A threonine set between two glycines marks this site on PTS galactitol transporter subunit IIB, from the Terrabacteria group. Its loop leads into a short-side-chained stretch of helix, and a patch of leucine, threonine and methionine lies nearby. The binder is a three-helix miniprotein of 68 residues. All structures and binding outcomes here come from computation, and none has been measured.

Target sequence: MKKVLIICGTGVATSTVVAAKVRDHLAEKGIGATVAQGKVMDLVGGDVDADLIVATTDVPASVTVPVIRALPLLTGMGQDEVLDEISRALS

Starting binder: SNPFEGASDKELKRVLDNLHIVLKIALKKEPNHPRIRRAMRIVKRARKPGASKREKRRAIYEILRLIV

A model of the two together, with the target as the first chain:
Amino acid sequence: MKKVLIICGTGVATSTVVAAKVRDHLAEKGIGATVAQGKVMDLVGGDVDADLIVATTDVPASVTVPVIRALPLLTGMGQDEVLDEISRALS
Amino acid sequence: SNPFEGASDKELKRVLDNLHIVLKIALKKEPNHPRIRRAMRIVKRARKPGASKREKRRAIYEILRLIV
């Protein structure tokens, strides 16, 4: 089962909105994945336990896991394209 | 290029409406967070009738700096 990690720079509430949109989209597509919320500091050290990072903020250059920039999930502008990119990365 | 630079007034209004919803949810969870509170003030000002496209773009940029 694929693991998605949501990273936002501000408090828990903004990452919760992003995570909800990702979970809803993956459920709609029938894709089985776990969606977890984390902090940028969790990415330090390089051993990230995720198949995909979905982030609204910059992530460390040492990260080797694929990263999708998800600012459109907060603004709504370009949101469908980002959600499609996320589901394709997990298929 | 910056996706908000070429956005119509209607698109900018829609972005601000979405950010307003996000900020309402965020304030319920963290009512005393200073960056979220400031972002809420900015979004409310930019959503008032008569705000120009430039004012809306500036507001979106400032809000994103606070919550991203």
């Amino acid at each position: 089962m694929k693991k998605v990690l949501i990273i936002c720079g501000t408090g828990v509430a903004t990452s919760t909105v992003v995570a909800a949109k990702v979970r809803d989209h993956l459920a709609e597509k029938g894709i089985g994945a776990t969606v977890a919320q984390g902090k940028v500091m969790d990415l330090v050290g390089g051993d990230v336990d995720a198949d995909l990072i979905v982030a609204t903020t910059d992530v460390p250059a040492s990260v080797t896991v694929p990263v999708i920039r998800a600012l459109p999930l907060l603004t709504g502008m370009g949101q469908d394209e980002v959600l499609d990119e996320i589901s394709r990365a997990l298929s | 290029s910056n996706p908000f630079e070429g956005a119509s007034d209607k698109e900018l209004k829609r972005v601000l409406d979405n950010l307003h919803i996000v900020l309402k949810i965020a304030l319920k969870k963290e009512p005393n967070h200073p960056r979220i509170r400031r972002a809420m003030r900015i979004v409310k000002r930019a959503r008032k009738p008569g705000a120009s496209k430039r004012e809306k773009r500036r507001a979106i940029y400032e809000i994103l700096r606070l919550i991203v």

At the outset, the binder's first helix lies across target residues A13, V17, L74, T75 and M77, while its second helix and C-terminal end meet the loop threonine, T10. Each variant is compared with the reference, the best design up to that point.

The first variant combines N18S, I36Y and V68A, and predicted affinity increases. In the first helix, N18 hydrogen bonds to the backbone of the target's T75, whereas S18 also reaches that of L74. In the second helix, Y36 keeps the isoleucine's contact with target T10, adds packing on A13 and T14, and hydrogen bonds to the G11 backbone. At the C-terminus, V68 rests on target T56 and T57, while the smaller A68 pairs its backbone with G9 and T10. The new hydrogen bonds may explain the gain, though no single replacement can take the credit. All three enter the reference.

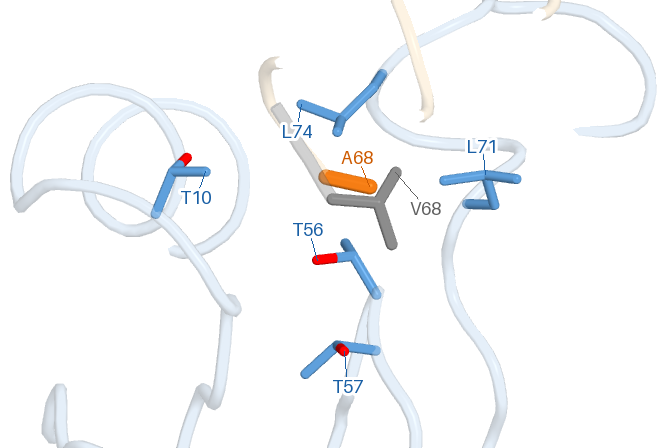
V68A beside target T10, T56 and L74, with the old side chain in gray, the new one in orange and target residues in blue. In every panel, a dashed line is a polar contact in that particular model; the text counts only contacts that most of the models share.

P3M with K29I is expected to help. Position 3, in the N-terminal loop, only grazes the target with either side chain. In the first helix, K29 lies against target A13, and I29 covers both A13 and T16, while binder E30 gains contact with target V12. A branched hydrocarbon plausibly suits these small side chains better than a charged lysine, although the two replacements are not separated. Both are kept.

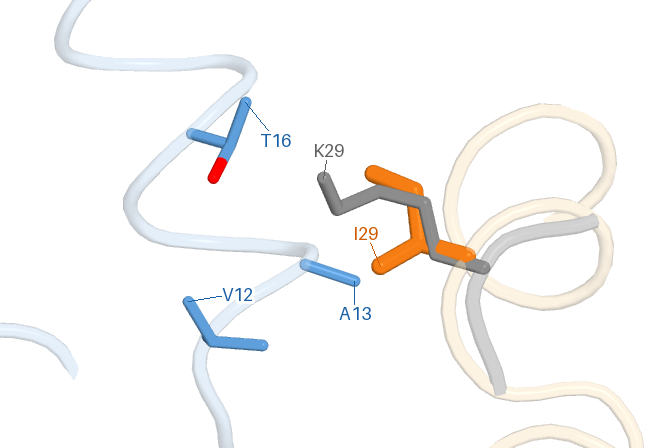
K29I with target V12, A13 and T16.

A26I, also in the first helix, is predicted to improve binding. The alanine hardly reaches target A13, but isoleucine packs against both A13 and T14, probably filling spare room. Its neighbours adjust: binder Y36 trades packing on T14 for a hydrogen bond to it, and binder I67 gives up its hydrogen bond to T10 and its packing on T14. I26 joins the reference.

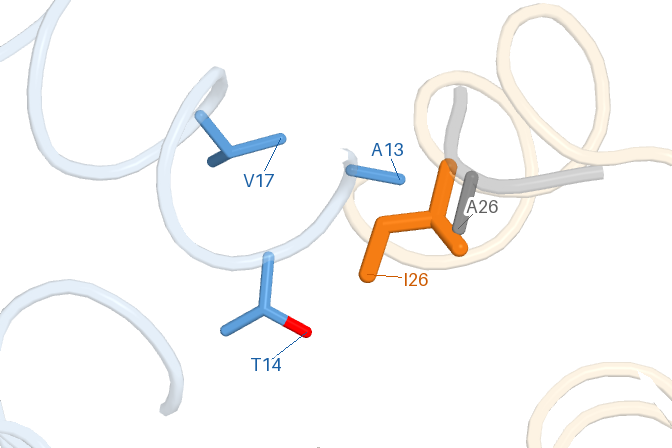
A26I with target A13, T14 and V17.

L66Q and A68G together leave predicted affinity about the same. Position 66, in the third helix, bonds to target T10 through its backbone, which glutamine does as well as leucine. G68 loses the alanine's packing on target T56 but retains the bonds to G9 and T10. The reference is unchanged.

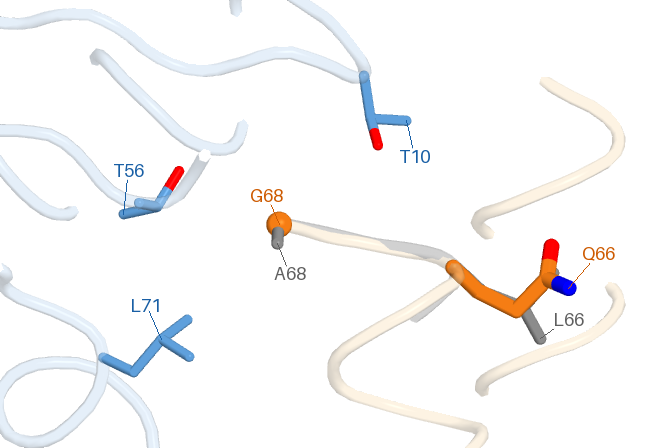
A68G and L66Q near target T10, T56 and L71.

For F4V with E11R, the predicted effect is neutral. Shortening F4 in the N-terminal loop nearly removes its contact with target M77, but binder M3 moves onto that methionine. Position 11, in the first helix, lies against M77 with either charge. This edge of the interface seems accommodating, and neither replacement is adopted.

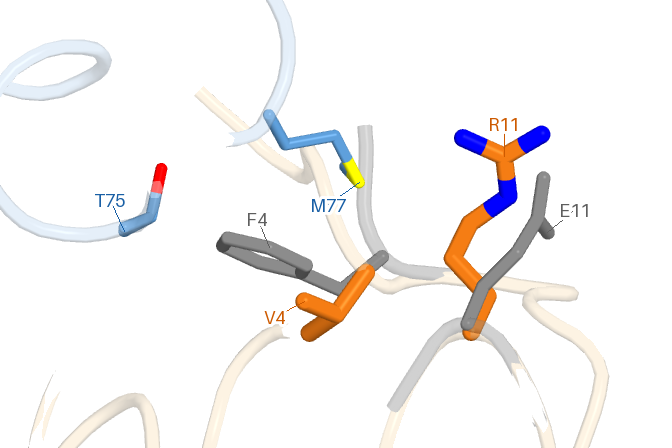
F4V and E11R near target T75 and M77.

The variant with V15L, L19N and E30D is expected to be a much weaker binder. It has no reliably modelled position on the target, so only the old contacts offer clues. In the first helix, V15 packs on target T75 and M77, and L19 on L74. In the following loop, E30 hydrogen bonds to the backbone of target V12 and A13. Leucine could crowd the first spot, asparagine makes the second polar, and aspartate may fall short of the third.

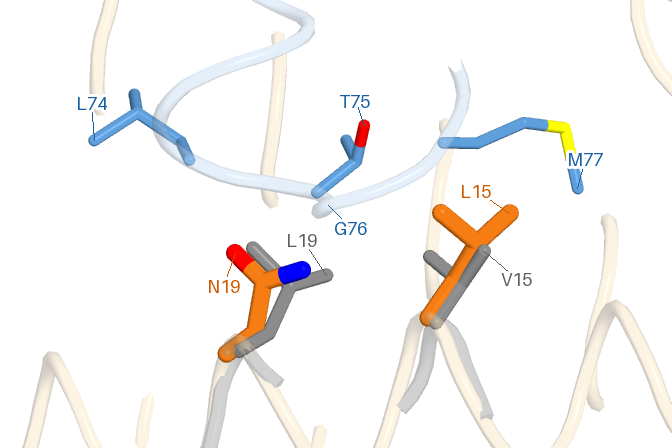
V15L and L19N, laid onto the reference's pose, with target L74, T75 and M77.

With V22P and L66E, predicted affinity decreases sharply. V22 sits in the middle of the first helix against target V17 and L74, both of which proline scarcely contacts. Binder S18 also loses its hydrogen bonds, while E66 preserves the backbone bond to target T10. Distortion of the helix by proline is a likely cause, though the added charge could contribute.

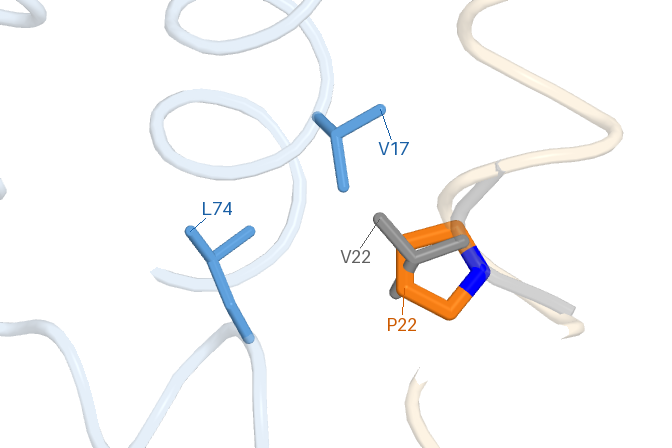
V22P with target V17 and L74.

A68I is expected to hurt. Isoleucine still packs on target T56 and gains a backbone bond to it, but of the alanine's bonds to G9 and T10, only the link to G9 survives. Farther away, binder E30 loses its bonds to target V12 and A13. The extra bulk appears to shift the binder off the loop.

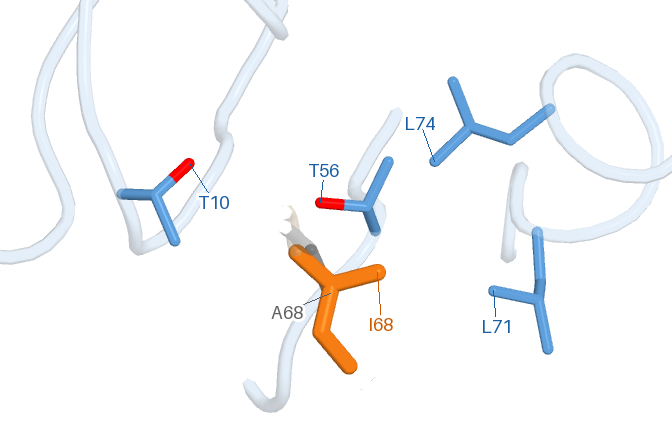
A68I with target T10, T56, L71 and L74.

Combining I26Q, H33N and A68L has a strongly negative predicted effect. Q26 remains on target A13 but exchanges packing on T14 for a hydrogen bond. H33, in the loop before the second helix, bonds to the backbone of target T10, whereas asparagine makes no lasting contact. L68 reaches target L71 but loses the pairing with G9. The new contacts apparently cannot offset the losses.

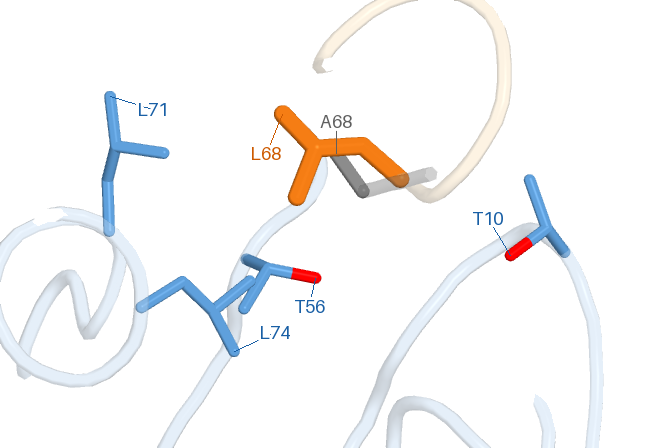
A68L with target T10, T56, L71 and L74.

I29G is predicted to impair binding. Glycine has no side chain to cover target A13 and T16, and binder I26 also slips off T14. Lost packing is the simplest explanation, perhaps compounded by glycine's tendency to loosen helices.

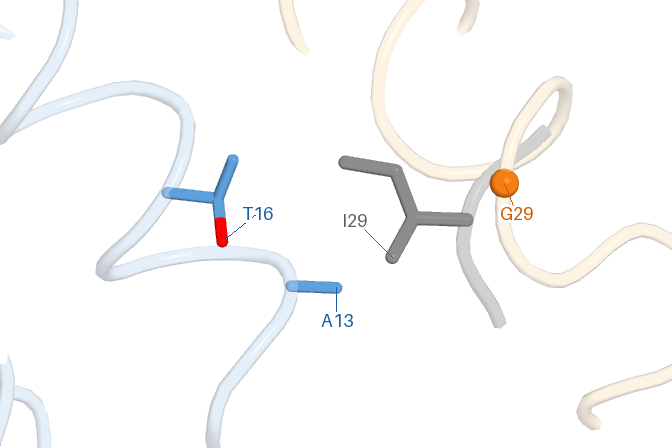
I29G with target A13 and T16.

L64F, in the third helix, greatly decreases predicted affinity. Leucine packs against target L74 and T75, and phenylalanine retains only T75. Both side chains are hydrophobic, so the problem is probably shape, with the rigid ring fitting poorly here.

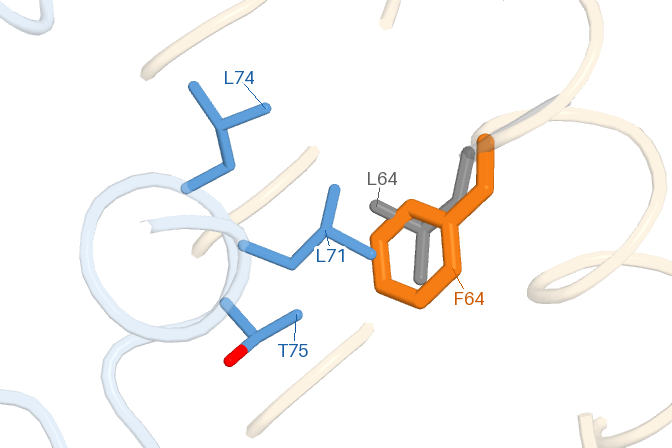
L64F with target L71, L74 and T75.

I26W with Y36V is expected to hurt badly, and no dependable complex emerges. Tryptophan may be too large for the space I26 fills over target A13 and T14. Valine has neither the reach nor the hydroxyl with which Y36 bonds to target G11 and T14. Either could be responsible.

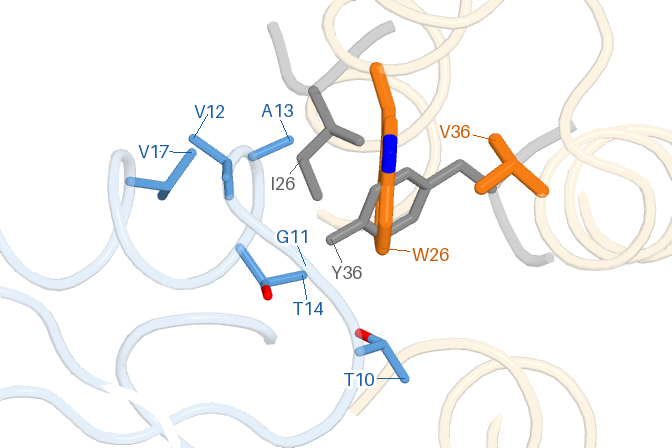
I26W and Y36V with target T10, G11, A13 and T14.

I29Y is expected to give a weaker binder. Tyrosine keeps the isoleucine's contact with target T16 but not with A13, and binder E30 loses its bonds to V12 and A13. Together with the glycine result, this suggests that position 29 needs a medium-sized side chain able to cover A13.

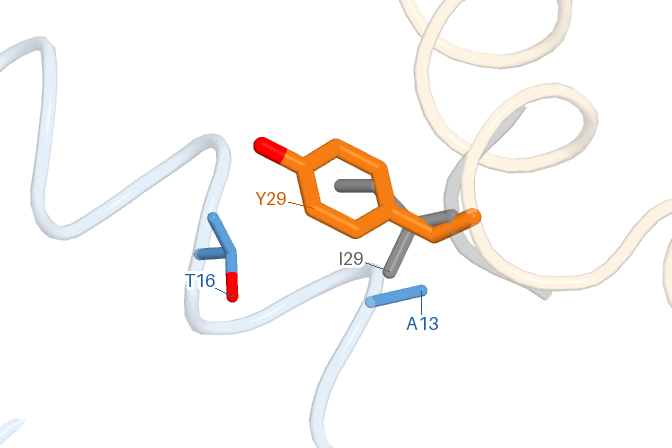
I29Y with target A13 and T16.

The set S18V, I26L and Y36E is predicted to impair binding severely. V18 touches target T75 but lacks the serine hydroxyl that bonds to the L74 and T75 backbone. L26 keeps target A13 while shifting from T14 to V17. E36 merely brushes A13, forfeiting the tyrosine's hydrogen bonds and its packing on T10. Polar anchors vanish on both sides of the site, which may account for the size of the drop.

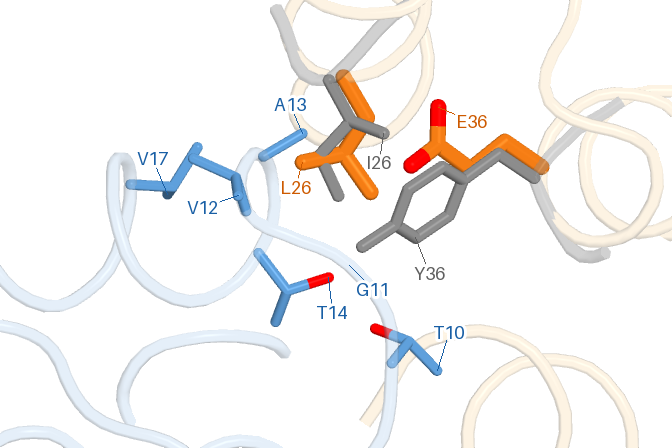
Y36E and I26L with target T10, A13, T14 and V17.

For M3F, Y36V and L64F, the predicted effect is strongly negative, and the binder's placement is uncertain. M3 has no stable target contact to lose, but Y36V removes the ring and hydroxyl beside the target's T10 loop. L64F is already predicted to be very costly alone, so little can be inferred about the other two.

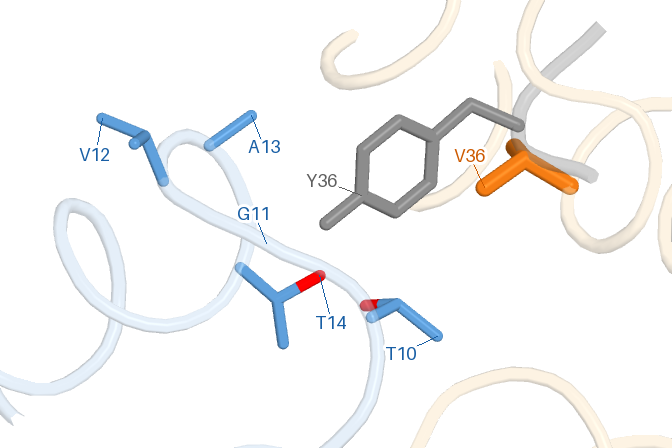
Y36V with target T10, G11, A13 and T14.

A68G by itself makes little difference to predicted affinity. Glycine maintains the backbone bonds to target G9 and T10 and replaces packing on T56 with a hydrogen bond. Position 68 therefore seems to work mainly through its backbone. The reference keeps alanine.

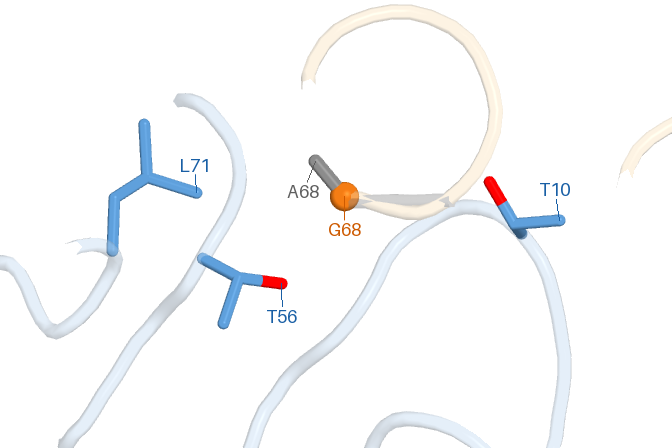
A68G with target T10, T56 and L71.

S18L, L19M and A68F together are expected to make a far weaker binder, again without a trustworthy pose. L18 cannot supply the serine's hydrogen bonds to target L74 and T75, M19 alters the side chain resting on L74, and F68 puts a ring where alanine fits beside the T10 loop. Their separate effects are unknown.

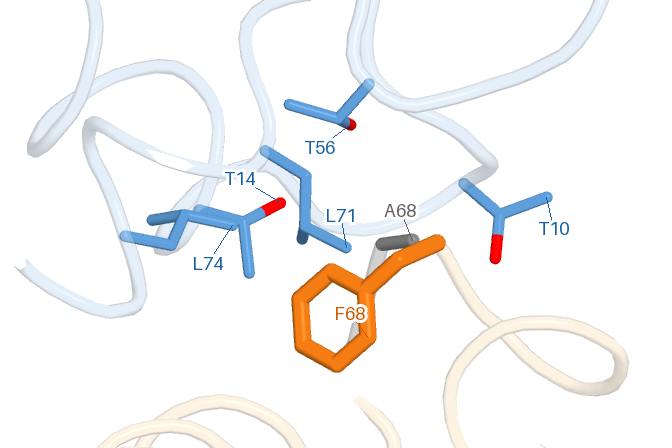
A68F with target T10, T14, T56 and L74.

With L19R and L64R, predicted affinity falls steeply and the model finds no convincing docking arrangement. Both leucines pack on target L74, and L64 also on T75. Arginines would bring long, charged side chains to this largely nonpolar patch, a probable mismatch.

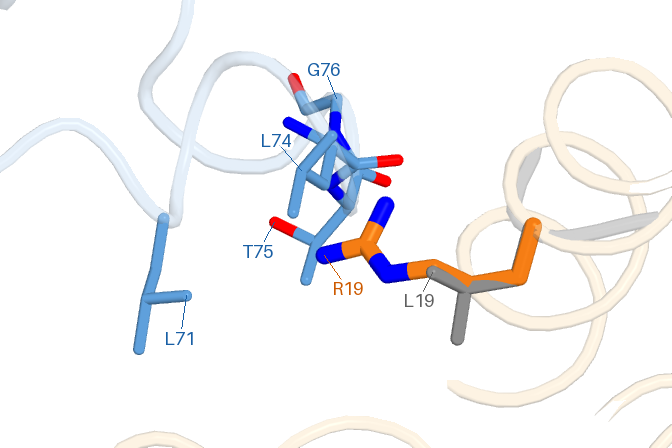
L19R, laid onto the reference's pose, with target L71, L74 and T75.

The best design overall is the reference established by A26I. It carries P3M, N18S, A26I, K29I, I36Y and V68A, and is predicted to bind far better than the starting design, with a confidently modelled interface.

Final binder: SNMFEGASDKELKRVLDSLHIVLKIILKIEPNHPRYRRAMRIVKRARKPGASKREKRRAIYEILRLIA

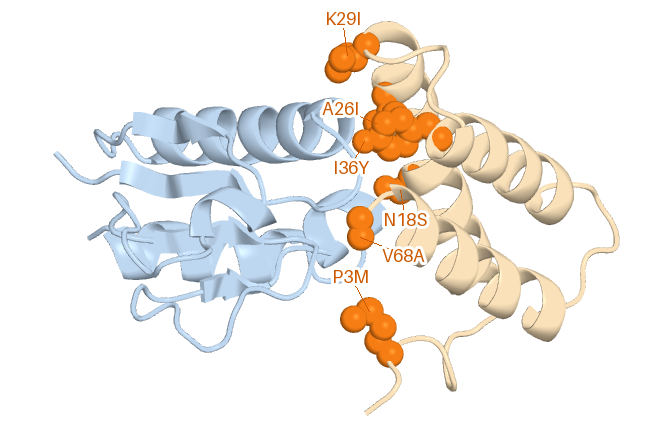
The whole final complex, with the target in pale blue, the binder in pale orange and the side chains that differ from the start as orange spheres.

The predictions favor medium-sized aliphatic side chains over the target's nonpolar surfaces. Binder I26 and I29 cover target A13, T14 and T16, while V15, L19, V22 and L64 cover the stretch formed by V17, L74, T75 and M77. The evidence is clearest at 26, 29 and 64, which were each changed alone.

Around this packing, the favored design hydrogen bonds to exposed target backbone: binder S18 to L74 and T75, E30 to V12 and A13, H33 to T10, and Y36 to G11 and T14. These side chains were changed only in combinations, so their individual worth is less certain. Alanine or glycine at binder position 68 lets the C-terminal backbone pair with target G9 and T10, and positions 4, 11 and 66 appear more tolerant.

The predictions argue against rings at 29 or 64, glycine at 29 and bulk at 68. More tentatively, they disfavor proline within the first helix, polar or charged side chains against target L74, and the loss of the hydroxyls at 18 and 36.